Side-chain changes in a minibinder against a SnoaL-like polyketide cyclase

The binding site on this SnoaL-like polyketide cyclase from Pseudomonadota poses a problem of mixed chemistry. Aliphatic and aromatic side chains lie among charged groups and exposed backbone, spread over strands, loops and a helix. A binder has to cover nonpolar surface without depriving nearby polar groups of partners.

Target sequence: MSITRRATLALATAATTLSLFAGAAMAQDDYKEKIRIFYETFNQNDPALLDQIIAEDWVHIPAAPGEEPGREGFKTLIPGYAATFKDGNIKIEDIVQDGNKVAVRSTYTATQVGPFAGFPAKDRPFTIMTIDIHEFNEEGMVQTTWHLEDWLGGLFQMGAFEK

Starting binder, a helical design of 93 residues: HDRFDDDADDFDLPALRFIFDQAVLQFDQFLDALGRSDSPALRRLREFYIIAVEGQIERLEEFLENGDIPADVRSILDDLLQEMQQALAQMRR

Predicted structure:
């Protein structure tokens, strides 16, 4: 038993080391496919998917109001988005990779059914453009995301500025 | 929570300021990220961002000109417009 146990530990250590090295090599080759998991998180309302794509100490720039730092903080916001915006869907329009950065242009479509930015819901559909820049670390996980959403255009479509 | 009975344009100023600060803050950081790469594809995404900001400026200018806006909300929107115009001018350099 002790020889078999020692061999098992050696194989597990080697497999772990090989797995980490292989993961890093794959991440450097094609982050464009991997980044799709980030958007499936929203489309499926499944915060656990973030464990596959963003680092534990991931930085969201800017952070949303009330967002706690890191991956676990961002997970807590996902159900809120789903509650505020019914039938929300992010459609990826363009993905561009340059080194360890992946820029993603998307179309976000939803219907506002909860309060947003201090404006009551008028149950209107909206469509906005979004742009994200994701920077991957050496472990093949997103370390930083810079994001922009056309929320002003969204607010006009939601009827926020109508009497 | 029925603020609109007496005031048709009652807004949440902290939430509005966040949405507009997001646009300004992201712009500086997007410029920094884009400036580290001169790839044609990232230049294309920069063009989409510029078009989005231009559209936001036009919509905001029209609202400020023709809207019935409470004074404190107008002050926030005026500040945002000025910062977005400055940001757009930098992007066009």
């Amino acid at each position: 038993m002790s020889i078999t146990r020692r061999a098992t530990l050696a194989l597990a250590t080697a497999a772990t080391t090989l797995s980490l090295f292989a993961g890093a090599a794959m991440a450097q080759d094609d982050y464009k496919e991997k980044i799709r998991i980030f958007y499936e998180t929203f489309n499926q309302n499944d915060p656990a998917l973030l464990d596959q794509i963003i680092a534990e100490d991931w930085v969201h720039i800017p952070a949303a109001p009330g967002e706690e730092p890191g991956r676990e903080g961002f997970k807590t916001l996902i159900p809120g988005y789903a509650a505020t915006f019914k039938d929300g869907n992010i459609k990826i329009e363009d993905i561009v990779q340059d080194g360890n950065k992946v820029a993603v242009r998307s179309t976000y479509t939803a219907t506002q059914v909860g309060p947003f930015a201090g404006f009551p819901a008028k149950d209107r559909p909206f469509t906005i453009m979004t742009i994200d820049i994701h920077e991957f670390n050496e472990e093949g996980m997103v370390q930083t995301t810079w994001h922009l959403e056309d929320w002003l255009g969204g607010l006009f479509q939601m009827g926020a500025f109508e009497k | 929570h029925d603020r609109f009975d007496d005031d048709a344009d009652d807004f949440d100023l902290p939430a509005l300021r966040f949405i507009f600060d997001q646009a300004v803050l992201q712009f500086d950081q997007f410029l920094d990220a884009l400036g580290r790469s001169d790839s044609p594809a990232l230049r294309r995404l920069r063009e989409f961002y510029i078009i989005a900001v231009e559209g936001q400026i036009e919509r905001l200018e029209e609202f400020l000109e023709n809207g019935d806006i409470p004074a404190d909300v107008r002050s926030i929107l005026d500040d945002l417009l000025q910062e977005m115009q400055q940001a757009l001018a930098q992007m066009r350099r």

All binding outcomes here are computational predictions from modeled structures, and none has been measured by experiment. Each step mutates the current lead, the best binder so far, and is compared with it.

Step 1. I19F is favored by the calculation and becomes the current lead. In binder helix 1, isoleucine reaches only target A117, whereas phenylalanine also meets F116, W151 and L155. The larger ring appears to fill a hydrophobic patch between a target loop and helix. Binder Q22 also gains a hydrogen bond to the backbone of target A63.

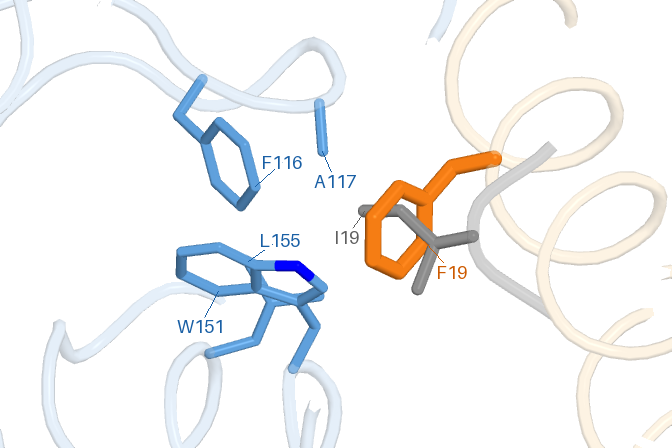
I19F with target F116, A117, W151 and L155; close-ups show the old side chain in gray, the new one in orange and target residues in blue. These views use one predicted model apiece and draw its polar contacts as dashes; the discussion ignores those that don't recur across predictions.

Step 2. F30M leaves the prediction essentially unchanged and is not kept. From helix 1, methionine covers the same target strand residues as phenylalanine (I131, I133, W146, H147 and L148), suggesting that a ring is dispensable here. Binder Q26 loses its hydrogen bond to the target H147 backbone, while binder R36 no longer sits close to the like charge of target K101.

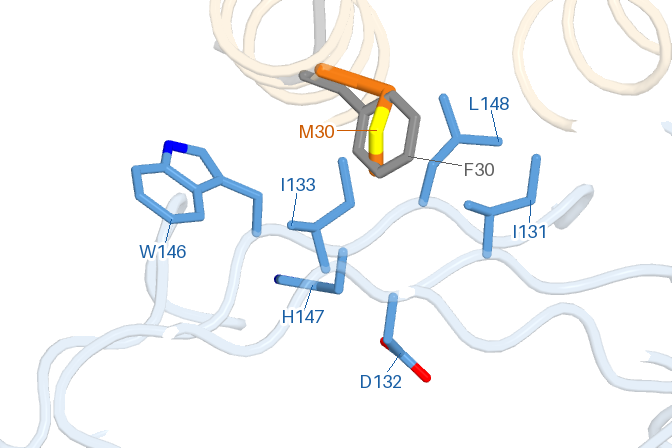
F30M with target I131, I133, W146, H147 and L148.

Step 3. F11I, L25T and L60R are together disfavored, so the lead stands. Binder loop residue 11 loses target F161 and only grazes F119, and threonine in helix 1 gives up leucine's contact with target P62. In helix 2, arginine still meets target L152 but brings a charge to a nonpolar neighbor. Each change could weaken hydrophobic packing.

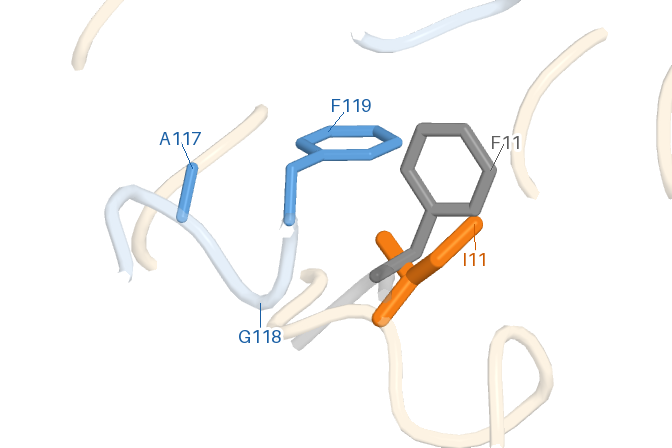
F11I near target A117, G118 and F119, with the old binder superposed on the new pose.

Step 4. The combination of F19I, R36Y and Q56I is disfavored by the calculation and dropped. Binder residue 19 again reaches only target A117, undoing the gain of step 1. Tyrosine at 36 in helix 1 removes the like charge near target K101 but also the contact with W146. In helix 2, isoleucine stays against target D150 but cannot form glutamine's hydrogen bond.

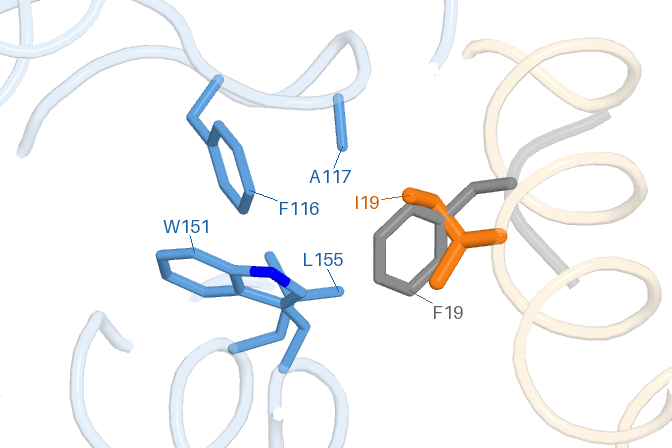
F19I with target F116, A117, W151 and L155.

Step 5. F18L, F20W and R36W, all in helix 1, are disfavored and set aside. Leucine retains the contact with target P65, and binder residue 36 exchanges packing against target W146 for packing against K101. Tryptophan at 20 loses the contact with target L152, a plausible cost that this step does not isolate.

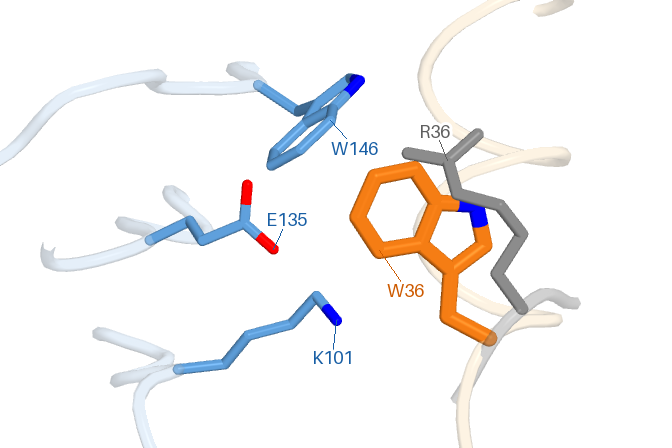
R36W with target K101, E135 and W146.

Step 6. With F18N, L25Q and Q26M, the design is strongly disfavored and is discarded. The model cannot place this binder reliably, so only the old contacts are informative. In the lead, binder F18 and L25 cover target P65 and P62, while Q26 forms hydrogen bonds with target H147 and E149. Reversing this pattern of nonpolar and polar groups probably mismatches helix 1 to the site.

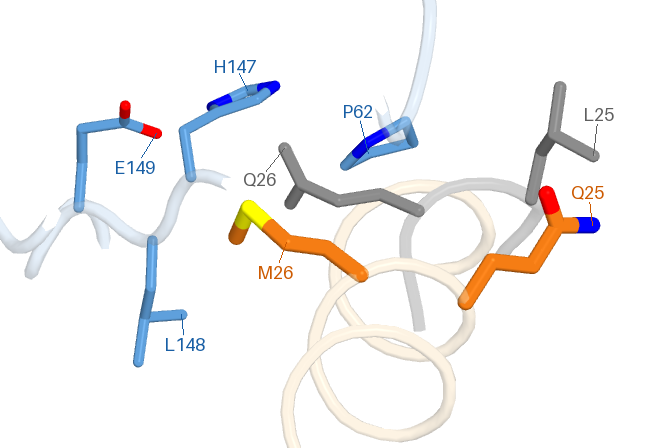
Q26M and L25Q with target P62, H147, L148 and E149.

Step 7. Q29S, F30M and A33H are strongly favored by the calculation, and all enter the current lead. Along helix 1, residue 29 shifts from target I61 to W146, methionine preserves the strand contacts of phenylalanine, and histidine adds target I133 to alanine's contact with W146. Because F30M alone is neutral, the gain probably involves S29, H33 or their combined fit with M30 around target W146.

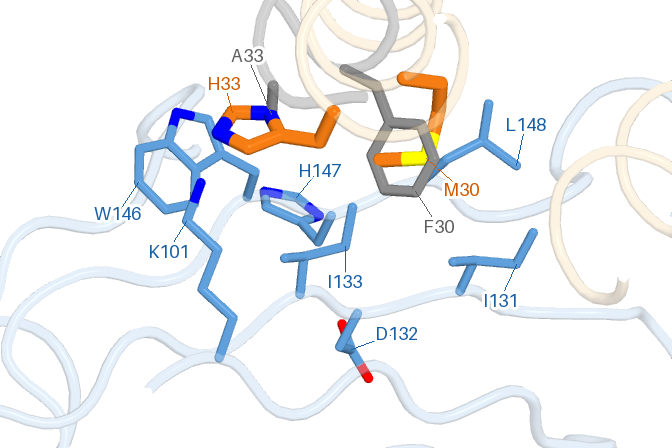
F30M and A33H with target K101, I131, I133, W146, H147 and L148.

Step 8. H1N, F19Y and S39P are strongly disfavored and are not retained. Tyrosine at 19 keeps target F116 and A117 and gains P65, but loses W151 and L155, perhaps because its hydroxyl is costly to bury there. In the binder's loops, residue 1 stays clear of the target and proline at 39 rests more firmly on target D98. A new salt bridge from binder R59 to target D150 does not rescue the design.

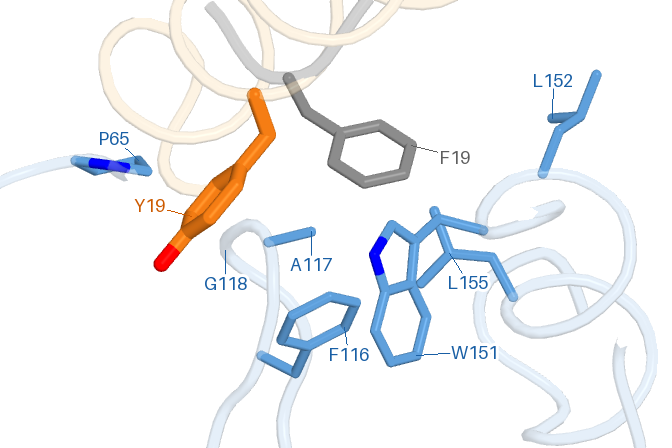
F19Y with target P65, F116, A117, W151 and L155.

Step 9. On its own, L77W is strongly disfavored, leaving the lead unchanged. The helix 3 tryptophan keeps target F161 and adds L152, but binder D12, L16 and F20 lose target G118, F119 and L152, respectively. The bulky ring may displace packing that is worth more than the contact it adds.

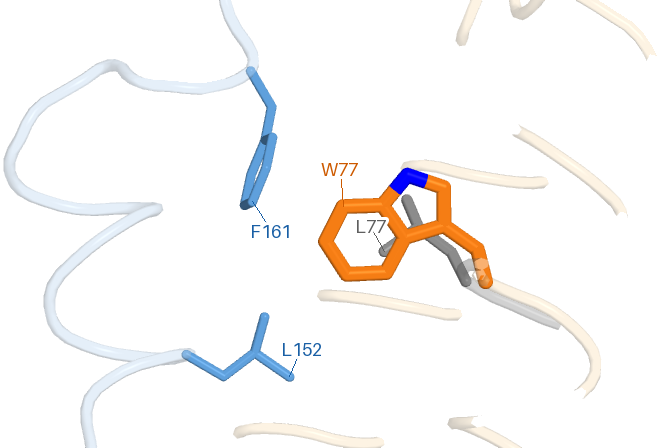
L77W with target L152 and F161.

Step 10. R3D, S29Q and M30L are strongly disfavored by the calculation and dropped. Binder loop residue 3 has no stable target contact in either form. Glutamine at 29 returns from target W146 to I61, and branched leucine at 30 misses target H147, which methionine reaches. Either change could disturb the fit established in step 7.

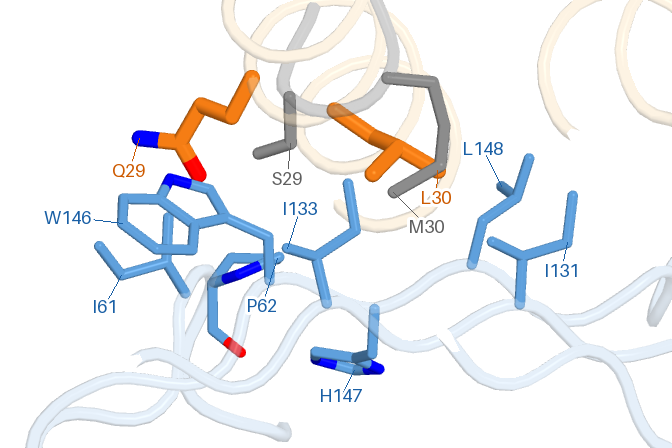
M30L and S29Q with target I61, I131, I133, W146, H147 and L148.

Step 11. The variant carrying F11V, Y49V and Q56E is disfavored and is not kept. Valine at 11 retains target F119 but loses F161, while valine at 49 in helix 2 still meets target L148. Glutamate at 56 replaces a hydrogen bond to target D150 with a nearby negative charge, which is likely to be repulsive.

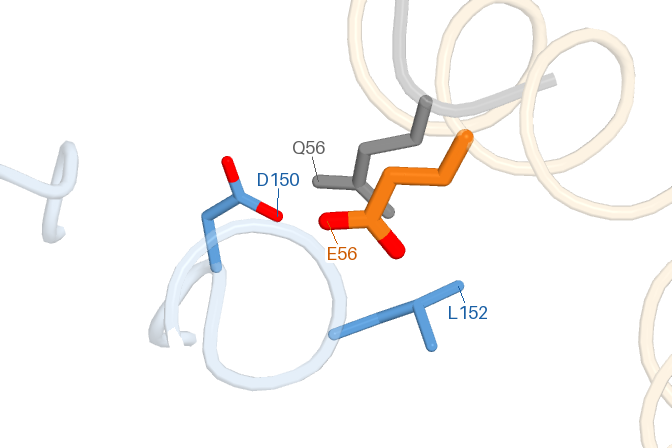
Q56E with target D150 and L152.

Step 12. D10Y, F48V and I69P are favored by the calculation and join the current lead. Binder loop residues 10 and 69 make no lasting target contact before or after, and valine in helix 2 lies against target R105 as phenylalanine does. Binder S39, L45 and Y49 gain contacts with target D98, R105 and I131, respectively. Helix 2 may seat better, but the mutated residues' own contacts do not explain the gain.

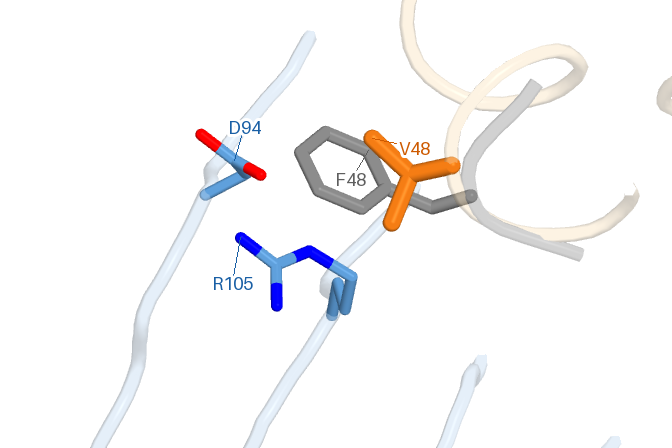
F48V with target D94 and R105.

Step 13. Together, F19W, Q26R and D68Y are strongly disfavored, and the lead stands. Tryptophan loses target F116 and L155, suggesting that it is too large for that patch. Arginine forms a salt bridge with target E149 but gives up glutamine's hydrogen bonds to H147. Binder loop residue 68 loses a marginal contact with target K163.

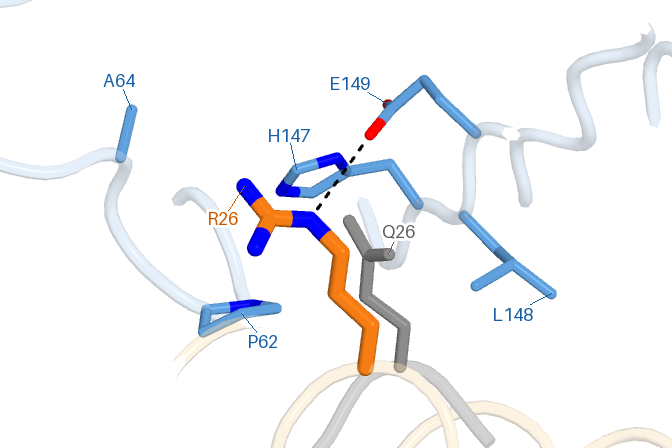
Q26R with target P62, H147, L148 and E149.

Step 14. The single mutation F63H is strongly disfavored and is discarded. In helix 2, histidine still touches target F156 and F161, but its smaller, more polar ring probably suits these phenylalanines less well. Elsewhere, binder F11 and Q22 lose target F161 and P62, and binder H33 loses a hydrogen bond to target W146.

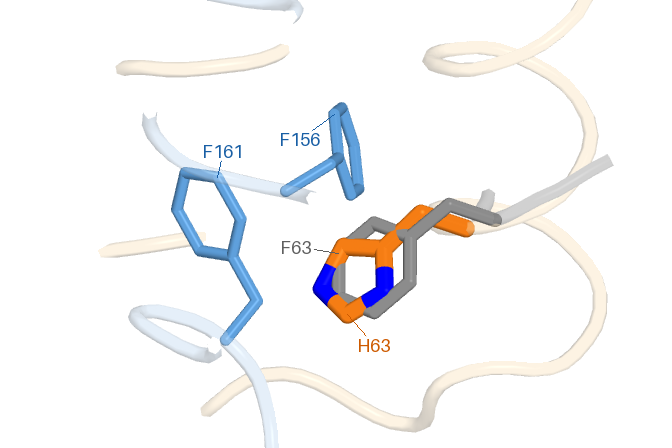
F63H with target F156 and F161.

Step 15. Q22N, Q56H and F63H are strongly disfavored by the calculation, and none is kept. The shorter asparagine in helix 1 holds the hydrogen bond to the target A63 backbone but no longer reaches P62. Both histidines retain their predecessors' contacts. Since F63H alone causes a large loss, this step says little about the other mutations.

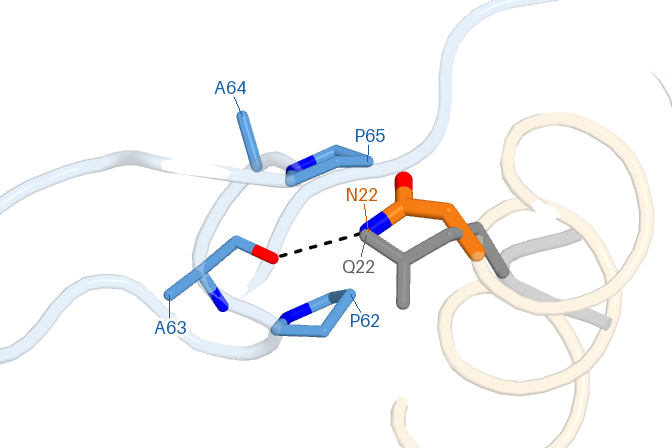
Q22N with target P62, A63, A64 and P65.

Step 16. Q56H alone is strongly disfavored and is not adopted. Histidine, like glutamine, lies against target D150 and forms a hydrogen bond with it, so the local contacts do not account for the result. Binder F11, Q22 and S29 lose target F161, P62 and W146, respectively, which may reflect a shift of the whole binder.

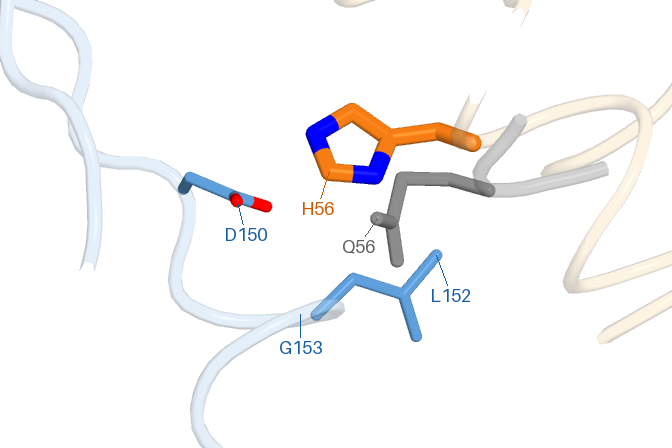
Q56H with target D150, L152 and G153.

The best design is the lead from step 12, which carries D10Y, I19F, Q29S, F30M, A33H, F48V and I69P. The calculation strongly favors it over the start and predicts its interface with confidence.

Final binder sequence: HDRFDDDADYFDLPALRFFFDQAVLQFDSMLDHLGRSDSPALRRLREVYIIAVEGQIERLEEFLENGDPPADVRSILDDLLQEMQQALAQMRR

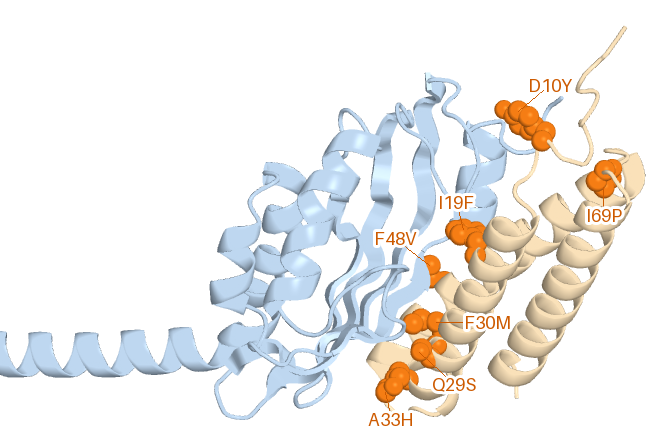
The final complex, with the target in pale blue, the binder in pale orange and side chains that differ from the start as orange spheres.

Against this target, the predictions favor nonpolar side chains of closely matched size. The clearest cases are phenylalanine at binder position 19, against target F116, A117, W151 and L155, and at position 63, against target F156 and F161. Binder S29, M30 and H33 are favored as a group on the strands around target W146, with H33 hydrogen-bonded to target K101 and W146 in the final model. Binder F11, F18, F20 and L25 extend the nonpolar cover, although they are tested only in combinations, as are the favored Y10, V48 and P69.

At polar sites, the predictions favor neutral glutamine: binder Q56 at target D150 and, on less direct evidence, binder Q26 at target H147 and E149 and binder Q22 at the target A63 backbone. They argue against histidine at binder position 56 or 63, tryptophan at 77 and isoleucine at 19. Combined mutations also caution against tyrosine or tryptophan at 19, smaller side chains at 11 and a negative charge facing target D150.